The target was the bacterial outer membrane lipoprotein Blc: MKIYWFLLVFCFYGCTISLDGPEQPVKYVDLEKFMGKWYVIAFTPTFVDEGAENGIETYRLGEDGNIEIEYTFSIDGEFESHLQTGIVQPEPSNAKWRLKYNWLLSFDYYLIVEIDPEYEYTVIGVPDRSYVWVMSREKKMDEKLLVEILTRLKERGYDMEKIERMKFST

The starting design was a 70-residue minibinder: MSKQQRKNVRNLVKIFLKAARWLEKRGRPSAEFAEIGERVARLKAKAERDEDVDPEEVKELVERIQRLAQ

Predicted structure:
Amino acid sequence: MKIYWFLLVFCFYGCTISLDGPEQPVKYVDLEKFMGKWYVIAFTPTFVDEGAENGIETYRLGEDGNIEIEYTFSIDGEFESHLQTGIVQPEPSNAKWRLKYNWLLSFDYYLIVEIDPEYEYTVIGVPDRSYVWVMSREKKMDEKLLVEILTRLKERGYDMEKIERMKFST
Amino acid sequence: MSKQQRKNVRNLVKIFLKAARWLEKRGRPSAEFAEIGERVARLKAKAERDEDVDPEEVKELVERIQRLAQ
């Protein structure tokens, strides 16, 4: 049996094409600290949430380690609620989630790409950088901080022309 | 047809109409999107007649709509 056959077979079985994009999550997220309500401050609209106001993402950690996700907003005064399940991937970061039953969104992975050390803001992206959400525990974010975040997103390769500010009403 | 099937068809119609508006605003009509619309209309008509709708067809159409409206 020639050694070349083993090398060829092993290379083919060991060479898988990654469908992940270039974006990388942060090194670690404490999932319990991440849970709860996040106000969307700036975002890339999809066809589902174009014109959205009062965007809120709410996360709850289930007993199975999955994350229950509710995204709510209003368009022209009409309230919408969208439910998803996040499956935390088996890696040490806790910052890459596969979305299950995502009938309303067009991406497979949710990446936490920035997290405030005090968990006061976060930035969520997708592998190919086509969508981003800048979120805060409060409806308003300091403008200097928001500009710094958006500048980092531009440097990472996000299309800044597609990012919009969320409007909140009282 | 079941309550869930009826809800799924209603949701499919909603997301189709959202995508139609999105694509029209951006000048991106396509023959594929028009074909999807014909299938959505057929499923809506089946639901109005209380006929069963294949859940895999609904899922397929949602995924195609999402891809076209990126």

The site lay mostly in the target's loops. Blc Phe47 was its centre, surrounded by Ile15, Lys18, Ala19 and Trp22 from binder helix 1 and Ile65, Gln66 and Ala69 from helix 3. Blc Trp103 offered a second hydrophobic surface, while Glu50 and Glu80 formed salt bridges with helix 1.

All structures and binding effects described here were computed, not measured. Each mutant was made from, and compared with, the best design so far, called the template. Substitutions always refer to the binder.

## Mutant 1: p.Glu60Arg

The substitution p.Glu60Arg left predicted binding about the same. Neither side chain at this helix 3 position made lasting contact with Blc, which probably explained why reversing the charge was tolerated. The template kept Glu60.

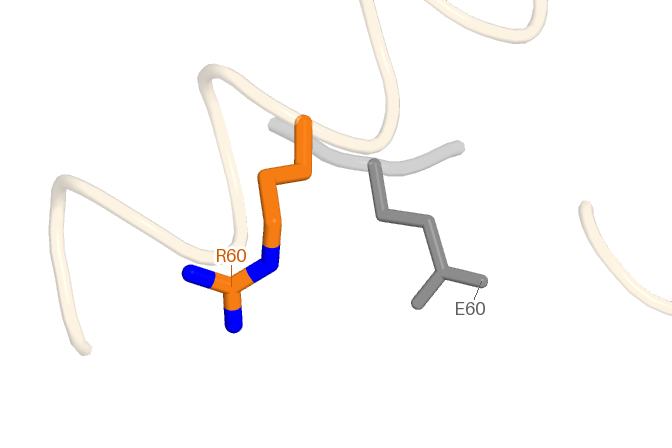
The p.Glu60Arg site, with the old side chain gray and the new one orange; target residues, blue in other close-ups, were too distant to draw. Each close-up shows one of several predicted models, with close polar atoms joined by dashes; only those that persist from model to model count as bonds in the text.

## Mutant 2: p.Lys18Asn and p.Pro55Leu

Combining p.Lys18Asn with p.Pro55Leu gave a far poorer predicted binder. Lys18 had lain against Blc Phe47 and Val48, hydrogen-bonded to the Val48 backbone and formed a salt bridge with Glu80. Short, neutral asparagine seemed unlikely to do all this, and the mutant could not be placed reliably. Pro55 had no stable target contact, but its replacement in helix 3 may also have mattered.

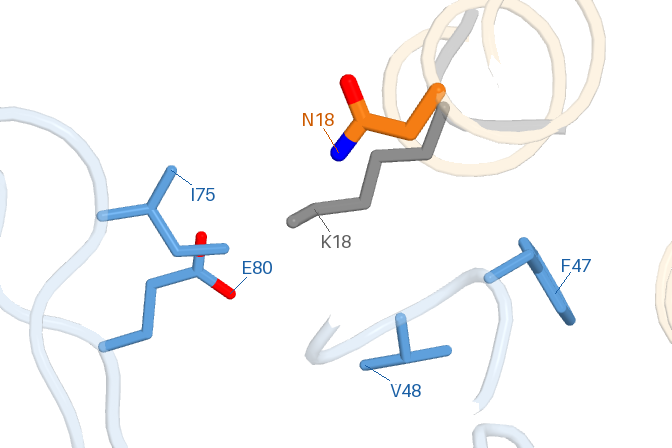
The p.Lys18Asn substitution, overlaid on the template pose, with Blc Phe47, Val48, Ile75 and Glu80.

## Mutant 3: p.Ala69Leu

On its own, p.Ala69Leu made the design a much poorer predicted binder. The methyl group of Ala69, near the end of helix 3, had rested against Blc Phe47. With leucine no convincing complex emerged, suggesting that the larger side chain did not fit beside the ring.

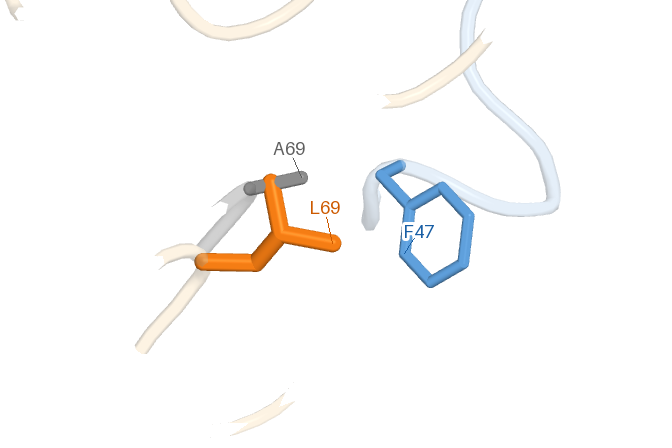
The p.Ala69Leu substitution beside Blc Phe47.

## Mutant 4: p.Lys25Gln

With p.Lys25Gln, the design was a comparable predicted binder. The salt bridge from this helix 1 position to Blc Glu50 disappeared, and the binder adopted a different pose. That bridge appeared dispensable, perhaps because binder Arg26 had also paired with Glu50. The substitution was not retained.

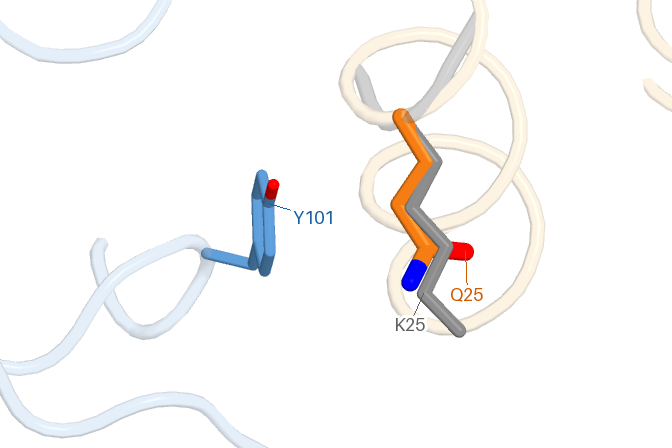
The p.Lys25Gln substitution near Blc Tyr101, with the old binder overlaid on the new pose.

## Mutant 5: p.Ala69Ser and p.Gln70Met

A far poorer predicted binder resulted from p.Ala69Ser with p.Gln70Met. Ala69 had contacted Blc Phe47, whereas the terminal Gln70 had only grazed Blc Ser106 and Tyr131. A hydroxyl beside the aromatic ring may have been unfavorable, but the mutant's placement was uncertain and the two effects could not be separated.

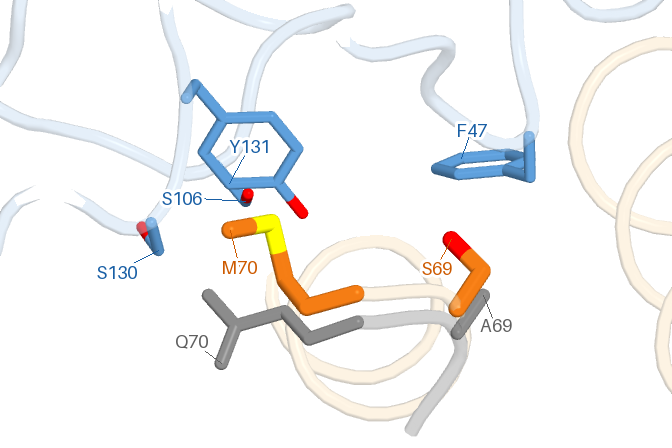
The p.Ala69Ser and p.Gln70Met substitutions, overlaid on the template pose, with Blc Phe47, Ser106, Ser130 and Tyr131.

## Mutant 6: p.Gln70Trp

The p.Gln70Trp mutant was a poorer predicted binder. A bulky indole replaced a glutamine that had merely brushed Blc Ser106 and Tyr131, and no dependable binding mode was found. Such light contacts did not readily explain the loss.

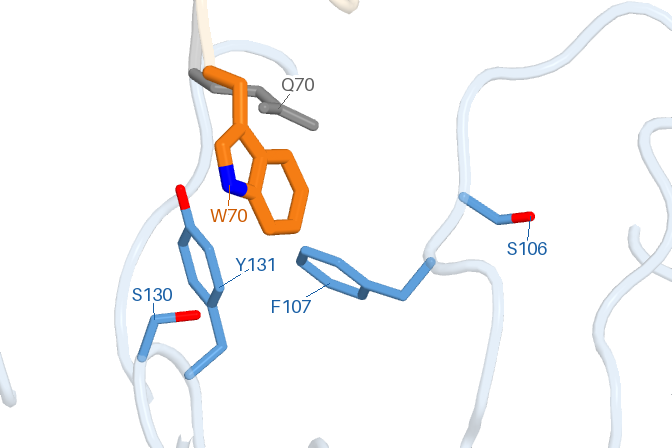
The p.Gln70Trp substitution with Blc Ser106, Phe107, Ser130 and Tyr131.

## Mutant 7: p.Val58Lys

Introducing p.Val58Lys produced a much poorer predicted binder. Val58, in helix 3, had made only glancing contact with Blc Trp103, yet the lysine mutant had no well-defined position on the target. A charge may have been unwelcome near the indole or within the binder's own helical packing.

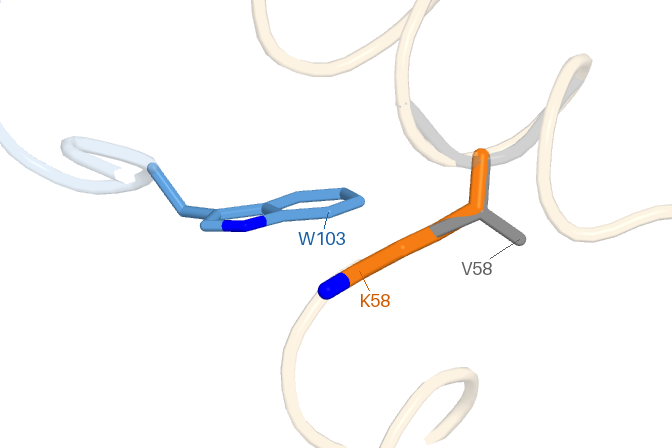
The p.Val58Lys substitution, overlaid on the template pose, near Blc Trp103.

## Mutant 8: p.Lys18Glu and p.Ile65Gln

Together, p.Lys18Glu and p.Ile65Gln yielded a poorer predicted binder. Both original residues had touched Blc Phe47, and Lys18 had also paired with Blc Glu80. Glutamate might have repelled that carboxylate, while glutamine offered the ring a more polar neighbor. The modelled complex was too uncertain to confirm either idea.

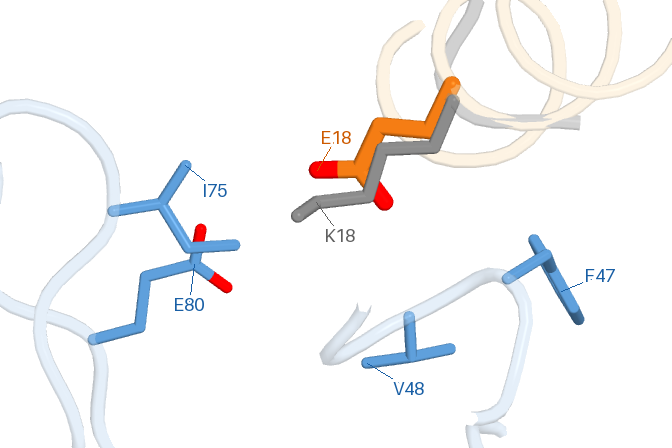
The p.Lys18Glu substitution, overlaid on the template pose, with Blc Phe47, Val48, Ile75 and Glu80.

## Mutant 9: p.Lys59Glu and p.Val62Leu

The mutant carrying p.Lys59Glu and p.Val62Leu was neither a better nor a poorer predicted binder. In helix 3, Leu62 preserved valine's hydrophobic contact with Blc Trp103, and Glu59 grazed Blc Asn102 where lysine had lacked a regular partner. The starting design remained the template.

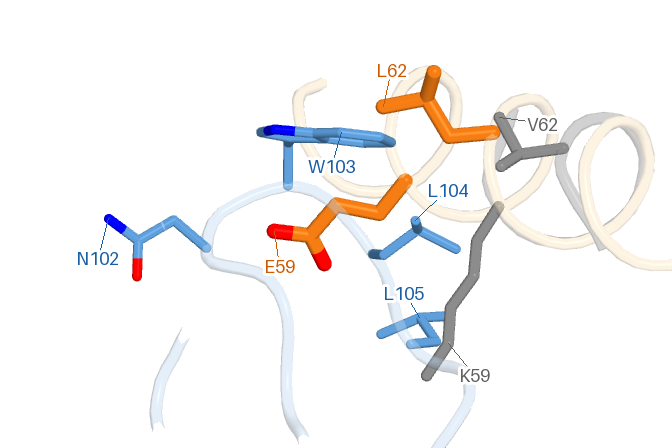
The p.Lys59Glu and p.Val62Leu substitutions with Blc Asn102, Trp103, Leu104 and Leu105.

## Mutant 10: p.Asn11Leu and p.Leu17Gly

Combining p.Asn11Leu with p.Leu17Gly gave a better predicted binder. Asn11, in helix 1, had made no lasting contact, but Leu11 lay against Blc Trp103, and binder Val58 now engaged that ring more fully. Position 17 had no stable target partner before or after. Better burial of the indole was a plausible cause, although neither substitution was tested alone. Both entered the template.

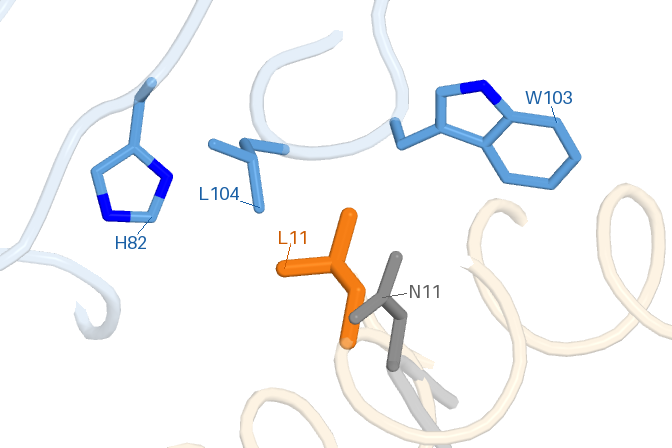
The p.Asn11Leu substitution with Blc His82, Trp103 and Leu104.

## Mutant 11: p.Lys18Leu

The single substitution p.Lys18Leu turned the new template into a far poorer predicted binder. Leucine could supply neither the hydrogen bond to the Blc Val48 backbone nor the salt bridge to Glu80, and no reliable complex was obtained. As with asparagine and glutamate, the loss was consistent with a need for lysine's long chain and charged tip.

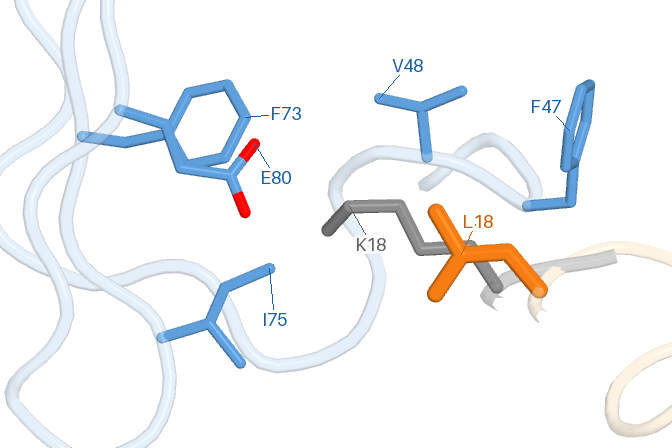
The p.Lys18Leu substitution with Blc Phe47, Val48, Phe73, Ile75 and Glu80.

## Mutant 12: p.Ala19Ser and p.Lys59Tyr

With p.Ala19Ser and p.Lys59Tyr, the design became a much poorer predicted binder. Ser19, in helix 1, still met Blc Phe47, but Tyr59 lost the contact with Blc Trp103 that Lys59 made in this template, and the binder shifted. Either that loss or the added polarity beside Phe47 could have been responsible.

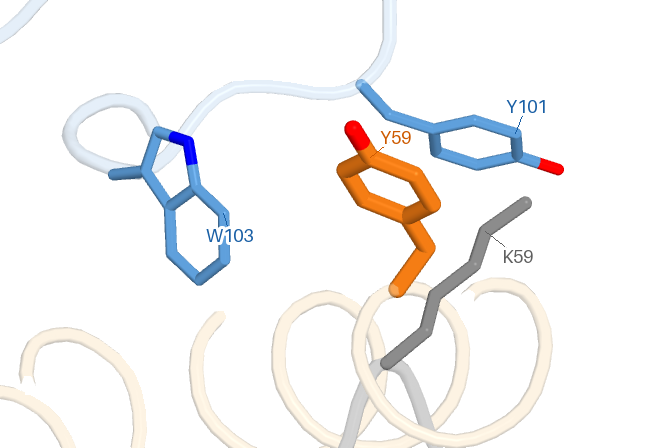
The p.Lys59Tyr substitution with Blc Tyr101 and Trp103.

## Mutant 13: p.Ile15Leu

A better predicted binder came from p.Ile15Leu alone. Both isomers contacted Blc Phe47 from helix 1, so no new partner accounted for the gain. Leucine, which branches farther from the backbone, may have fitted the ring better or favored the helix. Leu15 was carried forward.

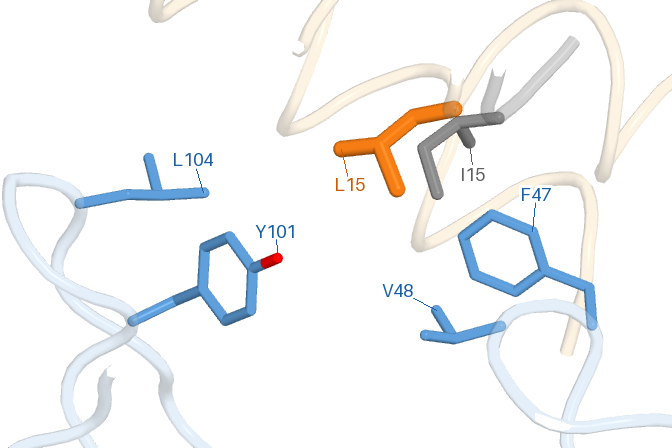
The p.Ile15Leu substitution with Blc Phe47, Val48, Tyr101 and Leu104.

## Mutant 14: p.Leu11Tyr and p.Ala69Asp

Pairing p.Leu11Tyr with p.Ala69Asp made a far poorer predicted binder. Leu11 had contacted Blc Trp103 and Ala69 had contacted Blc Phe47, but the mutant could not be positioned with confidence. Every replacement of Ala69 had accompanied a large loss, so a carboxylate beside Phe47 was the likelier cause, though tyrosine could have contributed.

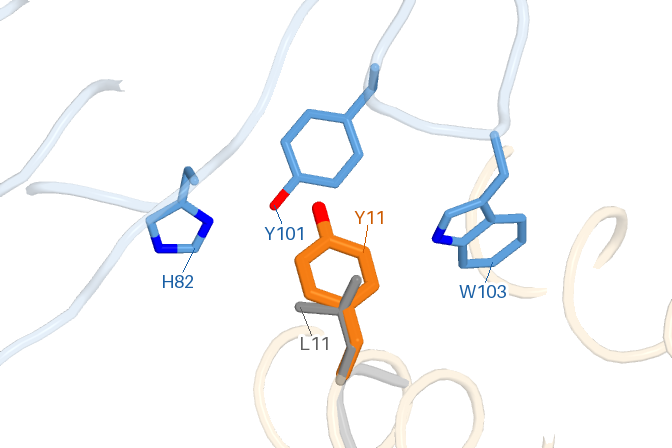
The p.Leu11Tyr substitution, overlaid on the template pose, with Blc His82, Tyr101 and Trp103.

## Mutant 15: p.Glu63Ser and p.Gln66Val

Together, p.Glu63Ser and p.Gln66Val yielded a better predicted binder. In helix 3, Ser63 only brushed Blc Leu104, against which glutamate had rested, while Val66 kept glutamine's contact with Blc Phe47. A nonpolar side chain plausibly suited the ring better than an amide did. Both substitutions joined the template.

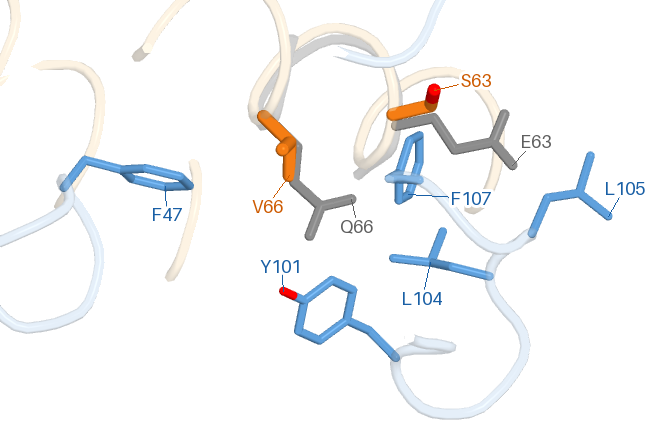
The p.Glu63Ser and p.Gln66Val substitutions with Blc Phe47, Tyr101, Leu104, Leu105 and Phe107.

## Mutant 16: p.Ser2Thr and p.Ser63Glu

Predicted binding was essentially unchanged by p.Ser2Thr with p.Ser63Glu. Position 2, in the N-terminal loop, had no regular target partner, and either residue at 63 only grazed Blc Leu104. Restoring glutamate without apparent cost pointed to Val66 as the source of the preceding gain, provided Thr2 was neutral. The template stayed as it was.

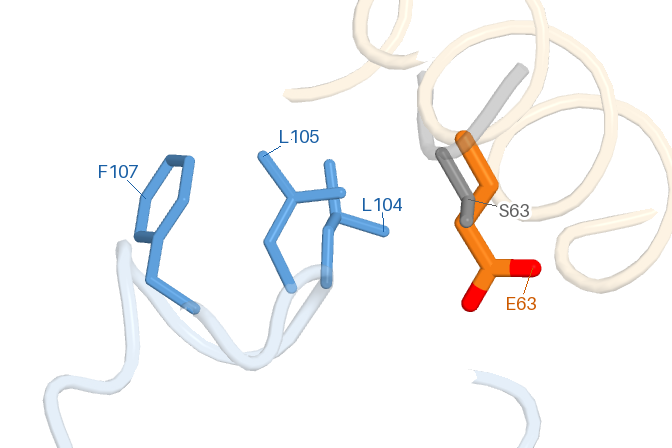
The p.Ser63Glu substitution with Blc Leu104, Leu105 and Phe107.

## Mutant 17: p.Asn8Leu and p.Trp22Phe

The mutant with p.Asn8Leu and p.Trp22Phe was a poorer predicted binder. In helix 1, Leu8 contacted Blc Trp103 as asparagine had. Phe22 retained Blc Thr46, Phe47 and Glu50 but lost Pro45, and the binder moved. The smaller ring may have covered this loop less well, although its effect was not isolated.

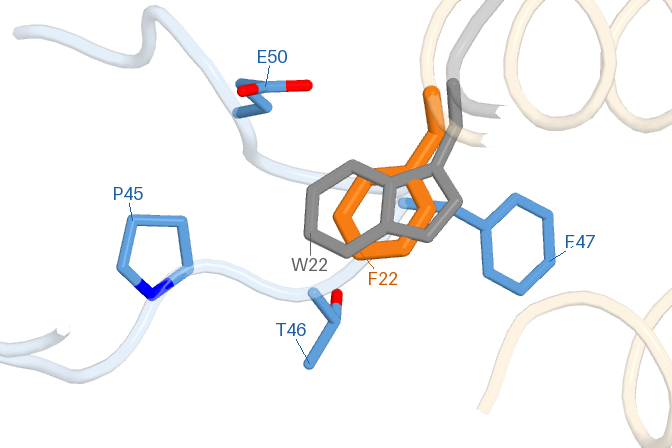
The p.Trp22Phe substitution with Blc Pro45, Thr46, Phe47 and Glu50.

## The final design and the preferences of Blc

Mutant 15 was the best overall and a far better predicted binder than the starting design. It carried p.Asn11Leu, p.Ile15Leu, p.Leu17Gly, p.Glu63Ser and p.Gln66Val, and its interface was modelled with confidence.

Its sequence was: MSKQQRKNVRLLVKLFGKAARWLEKRGRPSAEFAEIGERVARLKAKAERDEDVDPEEVKELVSRIVRLAQ

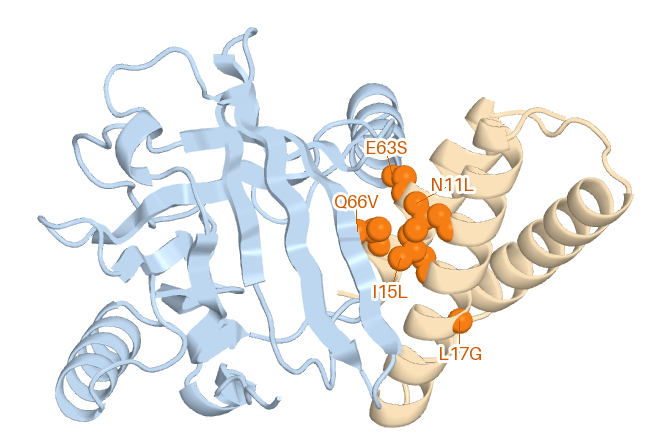
The final complex, with Blc pale blue, the binder pale orange and side chains that differ from the start as orange spheres.

The predictions favored a close, largely nonpolar enclosure for Blc Phe47: aliphatic side chains at binder positions 15, 65 and 66, small alanines at 19 and 69, and a broad tryptophan at 22. They also favored positive charges facing the target's carboxylates, with Lys14 and Lys18 reaching Blc Glu80 and Arg26 reaching Blc Glu50. Lys18 stood out for combining packing, a backbone hydrogen bond and a salt bridge.

At the second patch, binder Asn8 and Lys59 finally lay against Blc Trp103, and Val62 against Blc Leu104; elsewhere, binder Glu60 met Blc Tyr13. A hydrophobic Leu11 accompanied a gain, although its Trp103 contact was not among those of the final model.

The predictions argued most directly against leucine at 18 or 69, lysine at 58 and tryptophan at 70. Less certainly, because the substitutions came in pairs, they disfavored a smaller ring at 22 and polar replacements for the nonpolar side chains around Blc Phe47.